The starting design is a 112-residue nanobody that lies across the strands and an adjoining loop of its target, a PLAT domain-containing protein from Flavobacteriales.

Target sequence: MKNLKFVFISFSILLMSCHKHNEATNADITLIEPMEGDTLLFGEELHAEGTIVGDGELHGYSLNMINQTTGETLLTKATSDHAETYSFHEHWVNSVTDTSNVKIIVEVELNHDGDMTSKEINVVCLPQ

Starting nanobody: EVQLVESGGGLVQAGGSLRLSCVASGIPYFFVFKAWYRQPPGNERDWVATISPASTFYADSVKGRFTVSRDNAKNTLYLQMNSLEPEDTATYYCWDNQNKIWGQGTLVTVSS

Predicted structure:
Amino acid sequence: MKNLKFVFISFSILLMSCHKHNEATNADITLIEPMEGDTLLFGEELHAEGTIVGDGELHGYSLNMINQTTGETLLTKATSDHAETYSFHEHWVNSVTDTSNVKIIVEVELNHDGDMTSKEINVVCLPQ
Amino acid sequence: EVQLVESGGGLVQAGGSLRLSCVASGIPYFFVFKAWYRQPPGNERDWVATISPASTFYADSVKGRFTVSRDNAKNTLYLQMNSLEPEDTATYYCWDNQNKIWGQGTLVTVSS
């Protein structure tokens, strides 16, 4: 029984050491779709697709879409999982009732100190 | 149980300032949008401001006068309201988009 406790202590120390050395200092956020300035017709499907590649271990990301005309959050995807890369492919059908400026925002946490990087693009959504 | 509680509302003269707080309980920290909305008497609930981890967004009617912020250690969302106008009179609500919940609201009355 005493030997198991020693194993736990050693295992914990090793994990802490690995995480500190592998933290990212930067990330490359690529949005494949949509493109800045795209216009979506009513009923057209928006594809929020892209990748996030860190120079080390990343500490989570979020993808959000906000209708800047109404304040409505149209789409949310988030994780706190640690990884060196993320990919996302999310869908939303344009159902706006008025011509709307929509912003897509990707935000990435680089380390446990809360350092962040982000990328955003703007599209126009047309009503019927 | 997840709850949002707004506070800091009250009566203030035009040109004055107030700071609203929204304290969340039972909500772990996440990368999500949090927002302030307001409902003027006899009207629908209108968007005021949204905050994400790295960005802030404002309705045109409040840009330059209101500032949204947060303190993650206290799990608290703030709305600093400056240069208040009678048209800012409303019940102010906070909104957590991850949990899809509203607070109970805090009343702000701006007298001329």

Numbering is sequential along each chain and follows no antibody scheme. All structures and binding effects here are computed rather than measured, and may be mistaken.

In the binder's CDR1, F31 covers target G60, Y61, S62, E109 and M116, while F33 rests against target N64, I66, T73 and I105. In CDR2, S52 and the backbone of A54 hydrogen-bond to target E107, T50 meets target I66, and F57 lies over target I66 and K103. Framework residues Y37 and W47 engage the target loop around G71, and N97 in CDR3 touches target T73 and hydrogen-bonds to target T76.

The first edit is F33Y. Predicted affinity for the target worsens. The phenylalanine sits among target N64, I66, T73 and I105, whereas the tyrosine variant cannot be placed reliably. The added hydroxyl may be hard to accommodate in this partly hydrophobic spot.

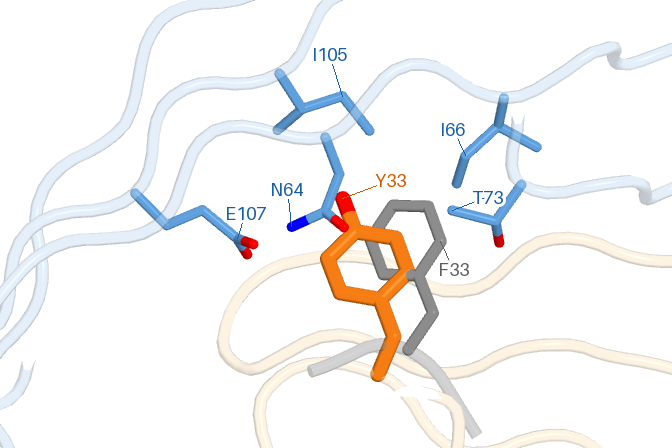
Binder edit F33Y, with the old side chain in gray, the new one in orange, and target N64, I66, T73, I105 and E107 in blue. Dashes in these pictures mark polar contacts in a single prediction; the description keeps to bonds found in a majority of the models.

What is modeled next is P53R, and it appears to impair binding. The proline only grazes target E107 and M116. Arginine might seem a natural partner for that glutamate, but no dependable binding arrangement emerges, possibly because there is too little room for it.

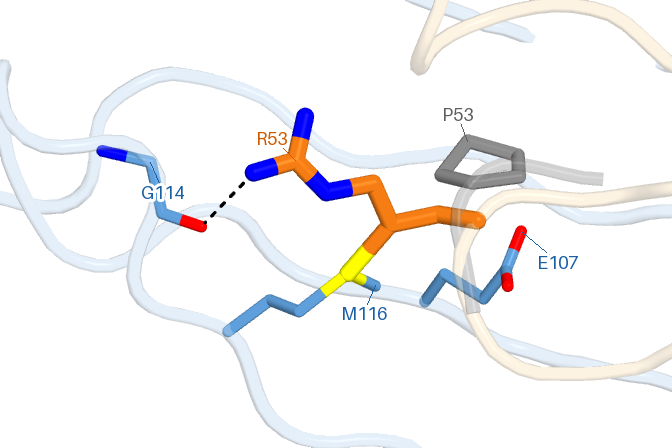
Binder edit P53R near target E107, G114 and M116.

The F31I variant looks, in prediction, like a worse binder than the working design, which is still the starting sequence. The ring spreads from target G60, Y61 and S62 to E109 and M116; with isoleucine, the placement is uncertain. Glycine leaves a strand's backbone exposed, and a flat ring probably covers such a surface better than a branched chain.

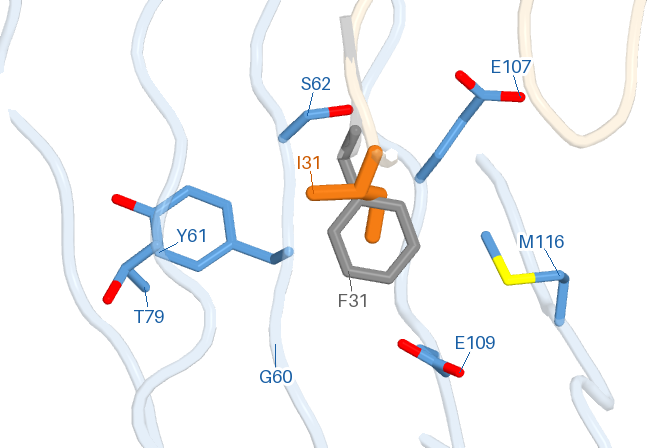
Binder edit F31I with target G60, Y61, S62, E109 and M116.

With F33N+N97T, predicted affinity worsens sharply. The original residues share target T73 and also reach target I66, I105 and T76, but the variant has no trustworthy fit. Lost hydrophobic surface at binder position 33 could contribute, though the edits cannot be separated.

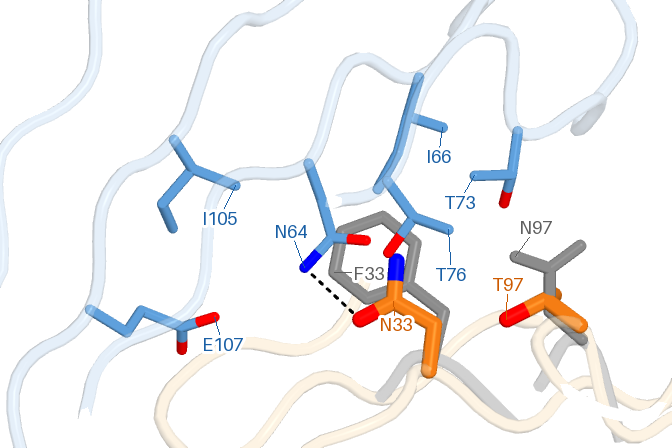
Binder edits F33N+N97T with target N64, I66, T73, T76 and I105.

Modeled in this case is F33I+N97L, which appears to impair binding severely. Leucine cannot make the side-chain hydrogen bonds available to binder N97, which bonds to target T76. With no reliable complex to inspect, however, either edit could be responsible.

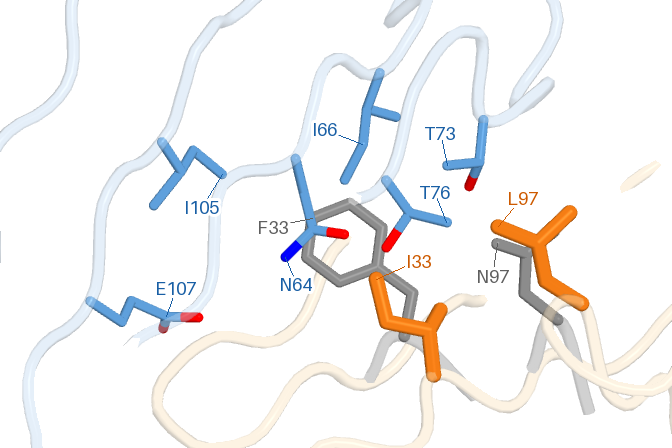
Binder edits F33I+N97L with target N64, I66, T73, T76 and I105.

The F33V variant is predicted to bind better than the working design. Valine keeps the contact with target N64 but gives up I66, T73 and I105. Binder F31 also loses target M116, and binder T50 loses target I66. These losses do not explain the gain, although a smaller residue might let neighboring loops settle more comfortably. F33V is carried forward.

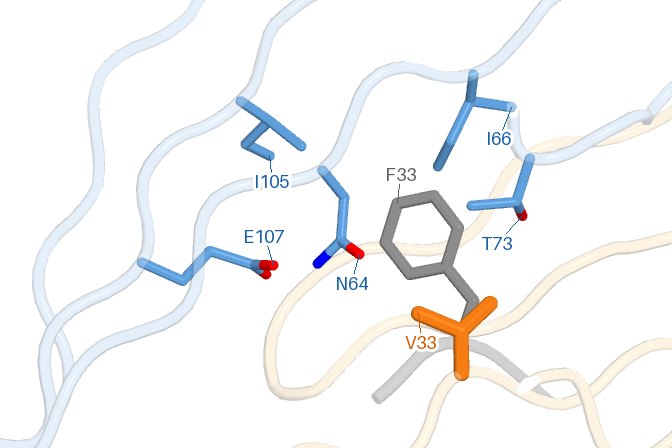
Binder edit F33V with target N64, I66, T73, I105 and E107.

Next comes S55N+F57D. Computed affinity drops steeply. Binder S55 hydrogen-bonds to target E107, and binder F57 covers target I66 and K103; the variant finds no convincing position. Aspartate could in principle pair with the lysine, but it would put charge beside the isoleucine, and asparagine may disturb the serine's bonds.

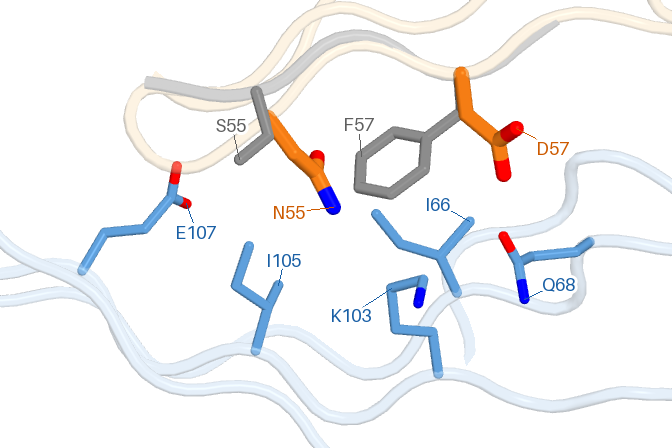
Binder edits S55N+F57D, laid onto the earlier design's pose, with target I66, Q68, K103, I105 and E107.

When F31T is modeled, it appears to weaken binding greatly. In the working design, the ring now lies over target G60, Y61, S62, A78 and T79. Threonine yields no dependable complex and is probably too small to cover that patch.

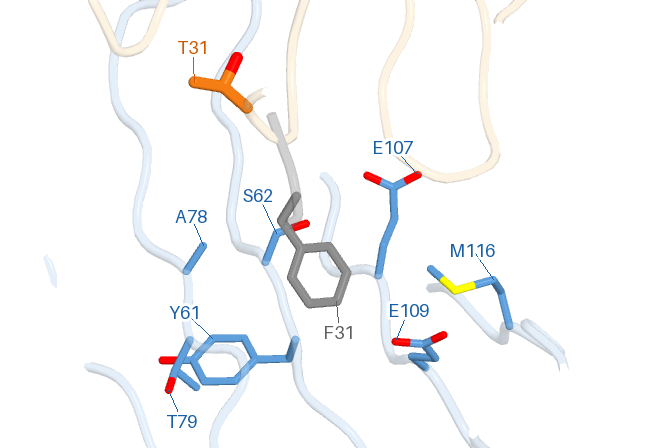
Binder edit F31T, laid onto the earlier design's pose, with target Y61, S62, A78 and T79.

The F31H variant looks like a far worse binder in the predictions. Histidine offers a flat ring to the same patch around target G60, yet its placement is unresolved. Flatness alone seems insufficient, suggesting that phenylalanine's size and hydrophobicity also matter.

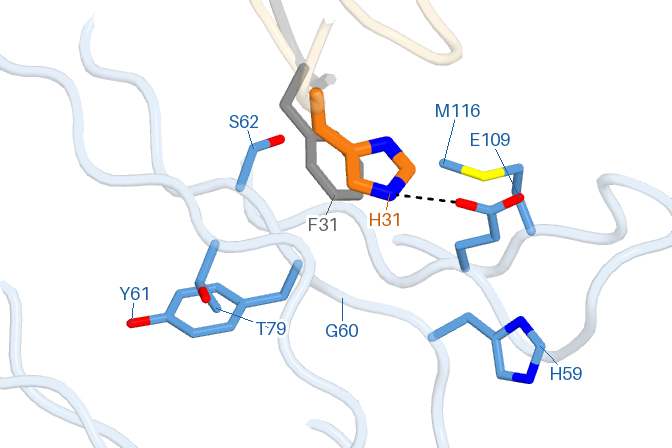
Binder edit F31H with target H59, G60, Y61, S62 and T79.

For F31L+N97K, expected affinity is much lower. Neither binder F31's contacts around target G60 nor binder N97's with target T73 have a reliable counterpart in the variant. This fits a preference for phenylalanine, though the lysine may share the blame.

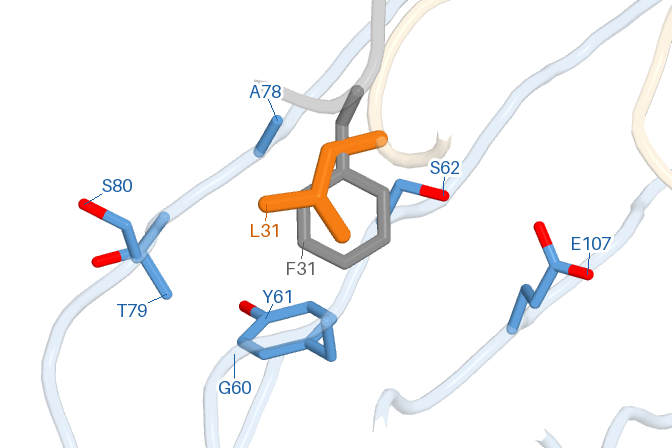
The binder's F31L edit with target G60, Y61, S62, A78 and T79.

The pair modeled here is A54I+F57I, and it appears to enhance binding. Binder I54 preserves the backbone hydrogen bond and packing with target E107 and extends to target M116, a suitable hydrophobic partner. Binder I57 retains target I66 and K103 and adds Q68. Elsewhere, binder W47 gains target Q68 and binder S55 gains target I105. Broader packing plausibly helps, though neither edit can be credited alone. Both join the working design.

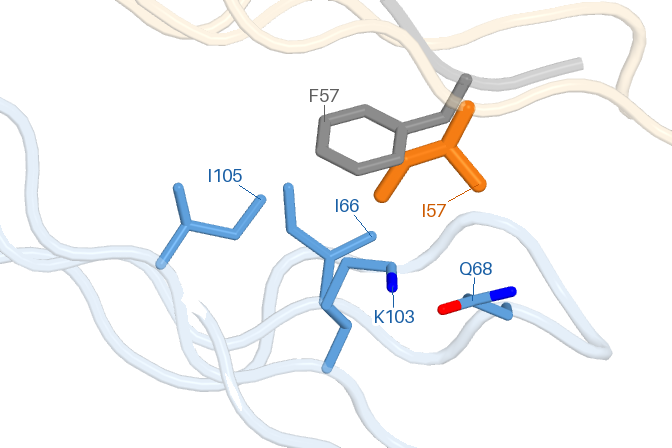
The binder's F57I edit with target I66, Q68, K103 and I105.

The S52R+P53H variant is computed to be a much poorer binder than the working design. The serine hydrogen-bonds to target E107 and the proline now leans against it. Their replacements give no credible arrangement, perhaps because bulk beside the glutamate outweighs any charge attraction.

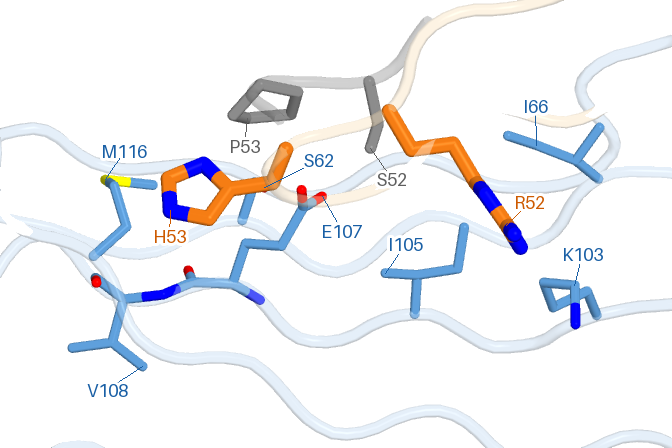
Binder edits S52R+P53H, laid onto the earlier design's pose, with target S62, I66, I105, E107 and M116.

The next edit is I57L. Predicted affinity falls sharply. Isoleucine touches target I66, Q68 and K103, while the leucine variant cannot be positioned with confidence. The two side chains differ only in branching, and the contacts do not explain so large an effect.

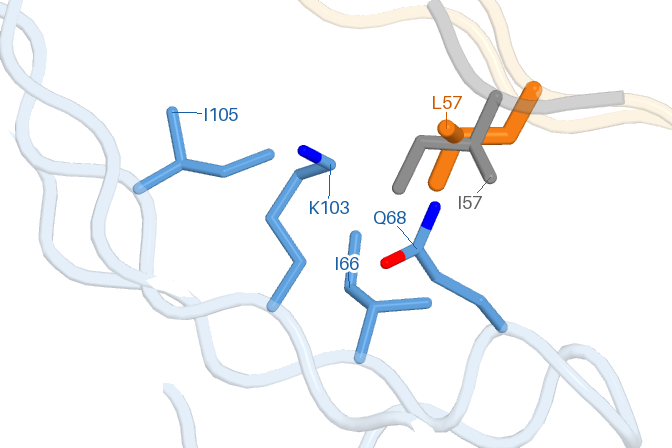
Binder edit I57L with target I66, Q68, K103 and I105.

Modeling I54L appears to leave binding about the same. Leucine keeps the interactions with target E107 and M116 and adds T117. Binder F31 and P53 gain target M116, but binder F31 loses target A78 and T79, and binder S55 loses its backbone hydrogen bond to target E107. The gains and losses may cancel, and the working design keeps I54.

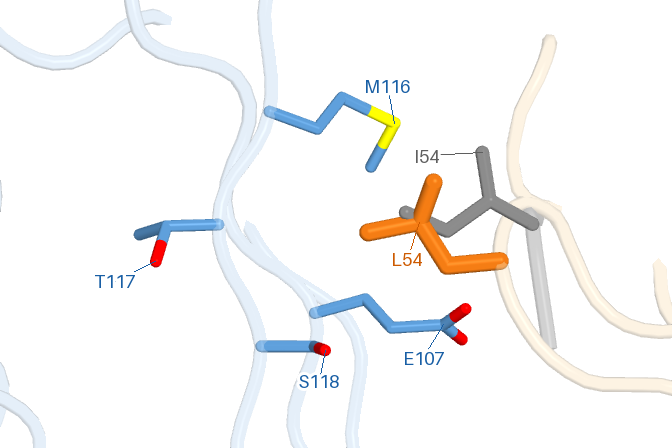
Binder edit I54L with target E107, M116, T117 and S118.

The S55R variant looks far weaker than the working design in predicted binding. Serine nestles against target I105 and hydrogen-bonds to target E107 through both backbone and side chain. Arginine leaves the complex ill-defined despite the nearby glutamates, suggesting that a short hydrogen-bonding group suits this site better than a long, charged one.

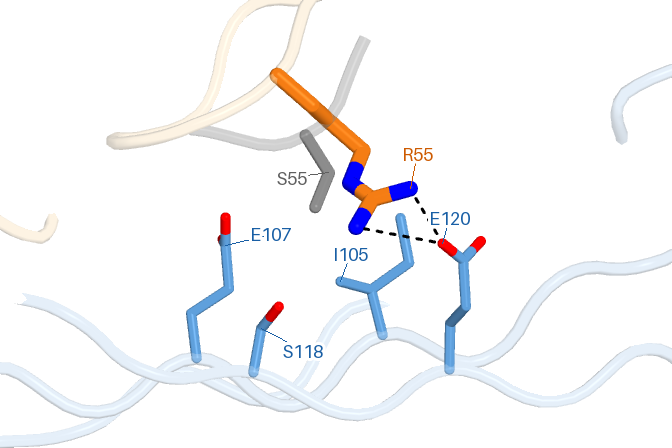
Binder edit S55R with target I105, E107, S118 and E120.

With P53G, predicted affinity improves. Proline rests against target E107, whereas glycine hardly reaches it, so the likely benefit lies with its neighbors. Binder S52 gains a hydrogen bond to target N64, and binder S55 gains one to target E120. Binder F31 trades target T79 for M116, and binder I54 loses its packing against target E107. Glycine's backbone freedom may let the loop align its serines better. P53G is carried forward.

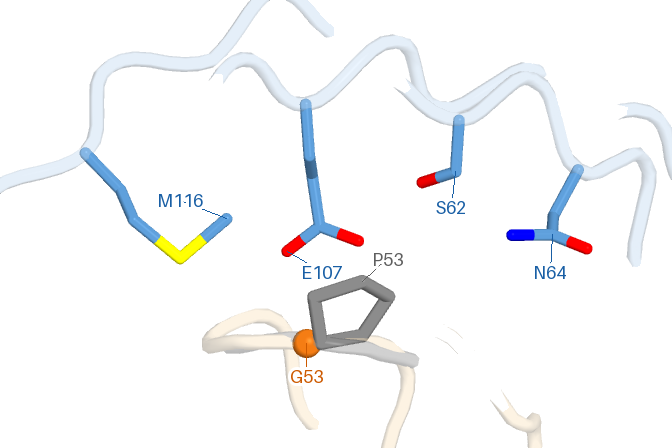
Binder edit P53G with target S62, N64, E107 and M116.

What is modeled now is Y29V+N97T, and it appears to impair binding greatly. Binder Y29 brushes target A78, T79 and S80, while valine makes no consistent contact. Binder T97 still touches target T73. The nanobody shifts, and its K34 gains contact with target N64 and a salt bridge to target E107, but binder F31, V33 and W47 lose target M116, N64 and Q68, respectively. The salt bridge apparently does not make up for the displacement, which either edit could cause.

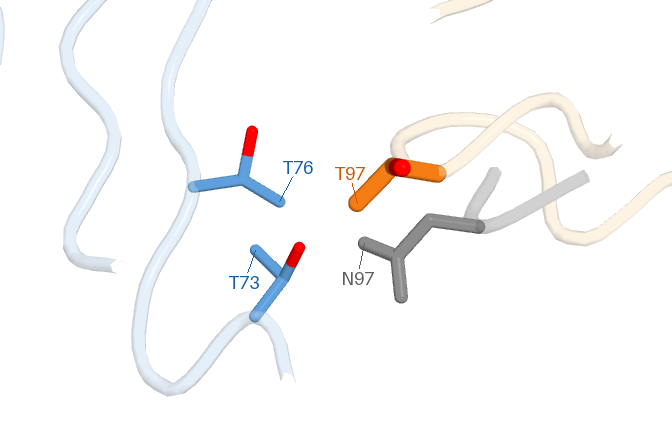
The binder's N97T edit with target T73 and T76.

The F30I+I57L variant is predicted to be a better binder than the working design. Binder F30 touches target E109 and M116, and isoleucine keeps only the methionine. Binder L57 meets target I66, Q68 and K103, just as I57 does. The contacts offer no clear reason for the gain. I57L alone fares badly in the earlier background, so its effect seems to depend on context, perhaps on F30I, P53G or both. The pair is kept.

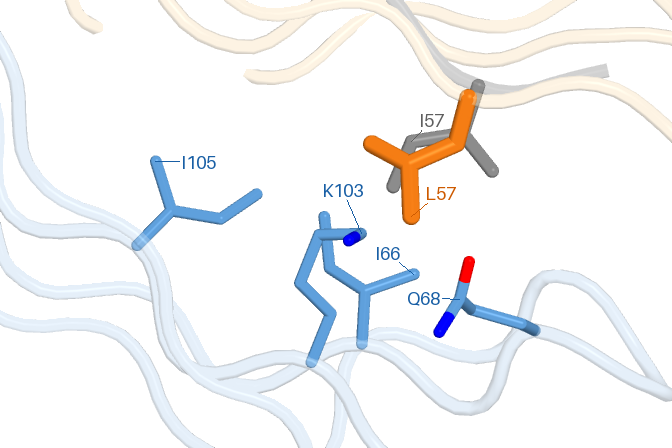
The binder's I57L edit with target I66, Q68, K103 and I105.

The best design overall carries F30I+F33V+P53G+A54I+F57L. It is predicted to bind far better than the start, with a confidently modeled interface.

Final sequence: EVQLVESGGGLVQAGGSLRLSCVASGIPYIFVVKAWYRQPPGNERDWVATISGISTLYADSVKGRFTVSRDNAKNTLYLQMNSLEPEDTATYYCWDNQNKIWGQGTLVTVSS

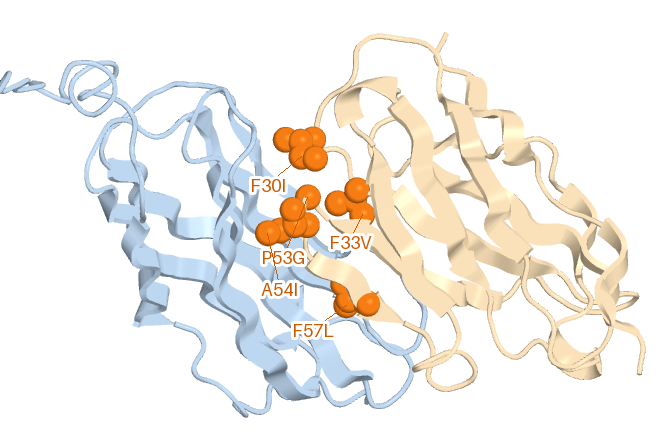
The whole final complex, with the target in pale blue, the binder in pale orange, and side chains that differ from the start as orange spheres.

Against this target, the predictions favor a hydrophobic ring on the strand surface and a compact hydrogen-bonding loop around target E107. The ring is binder F31, which covers target G60, Y61 and S62 and reaches A78, E107 and M116; every variant that replaces it fares worse. The loop is binder S52, G53, I54 and S55, all of which hydrogen-bond to target E107 in the final model, with the serines also bonding to target N64 and E120.

Around this core, the predictions favor aliphatic side chains. Binder position 54 accepts isoleucine or leucine against target M116, which binder I30 also touches. Binder position 57 takes isoleucine or, depending on the surrounding sequence, leucine against target I66, Q68 and K103. Valine is preferred to an aromatic ring at binder position 33. Binder W47 and N97 hold the target loop from Q68 to T73, though W47 is never varied and N97 changes only in pairs, all unfavorable.

The predictions argue against removing the binder's F31 ring and against crowding its positions 52, 53 and 55 with arginine, however inviting the target's glutamates look. More tentatively, they disfavor aspartate at binder position 57. This acidic, partly hydrophobic surface seems best met by serines and backbone hydrogen bonds, flanked by nonpolar side chains.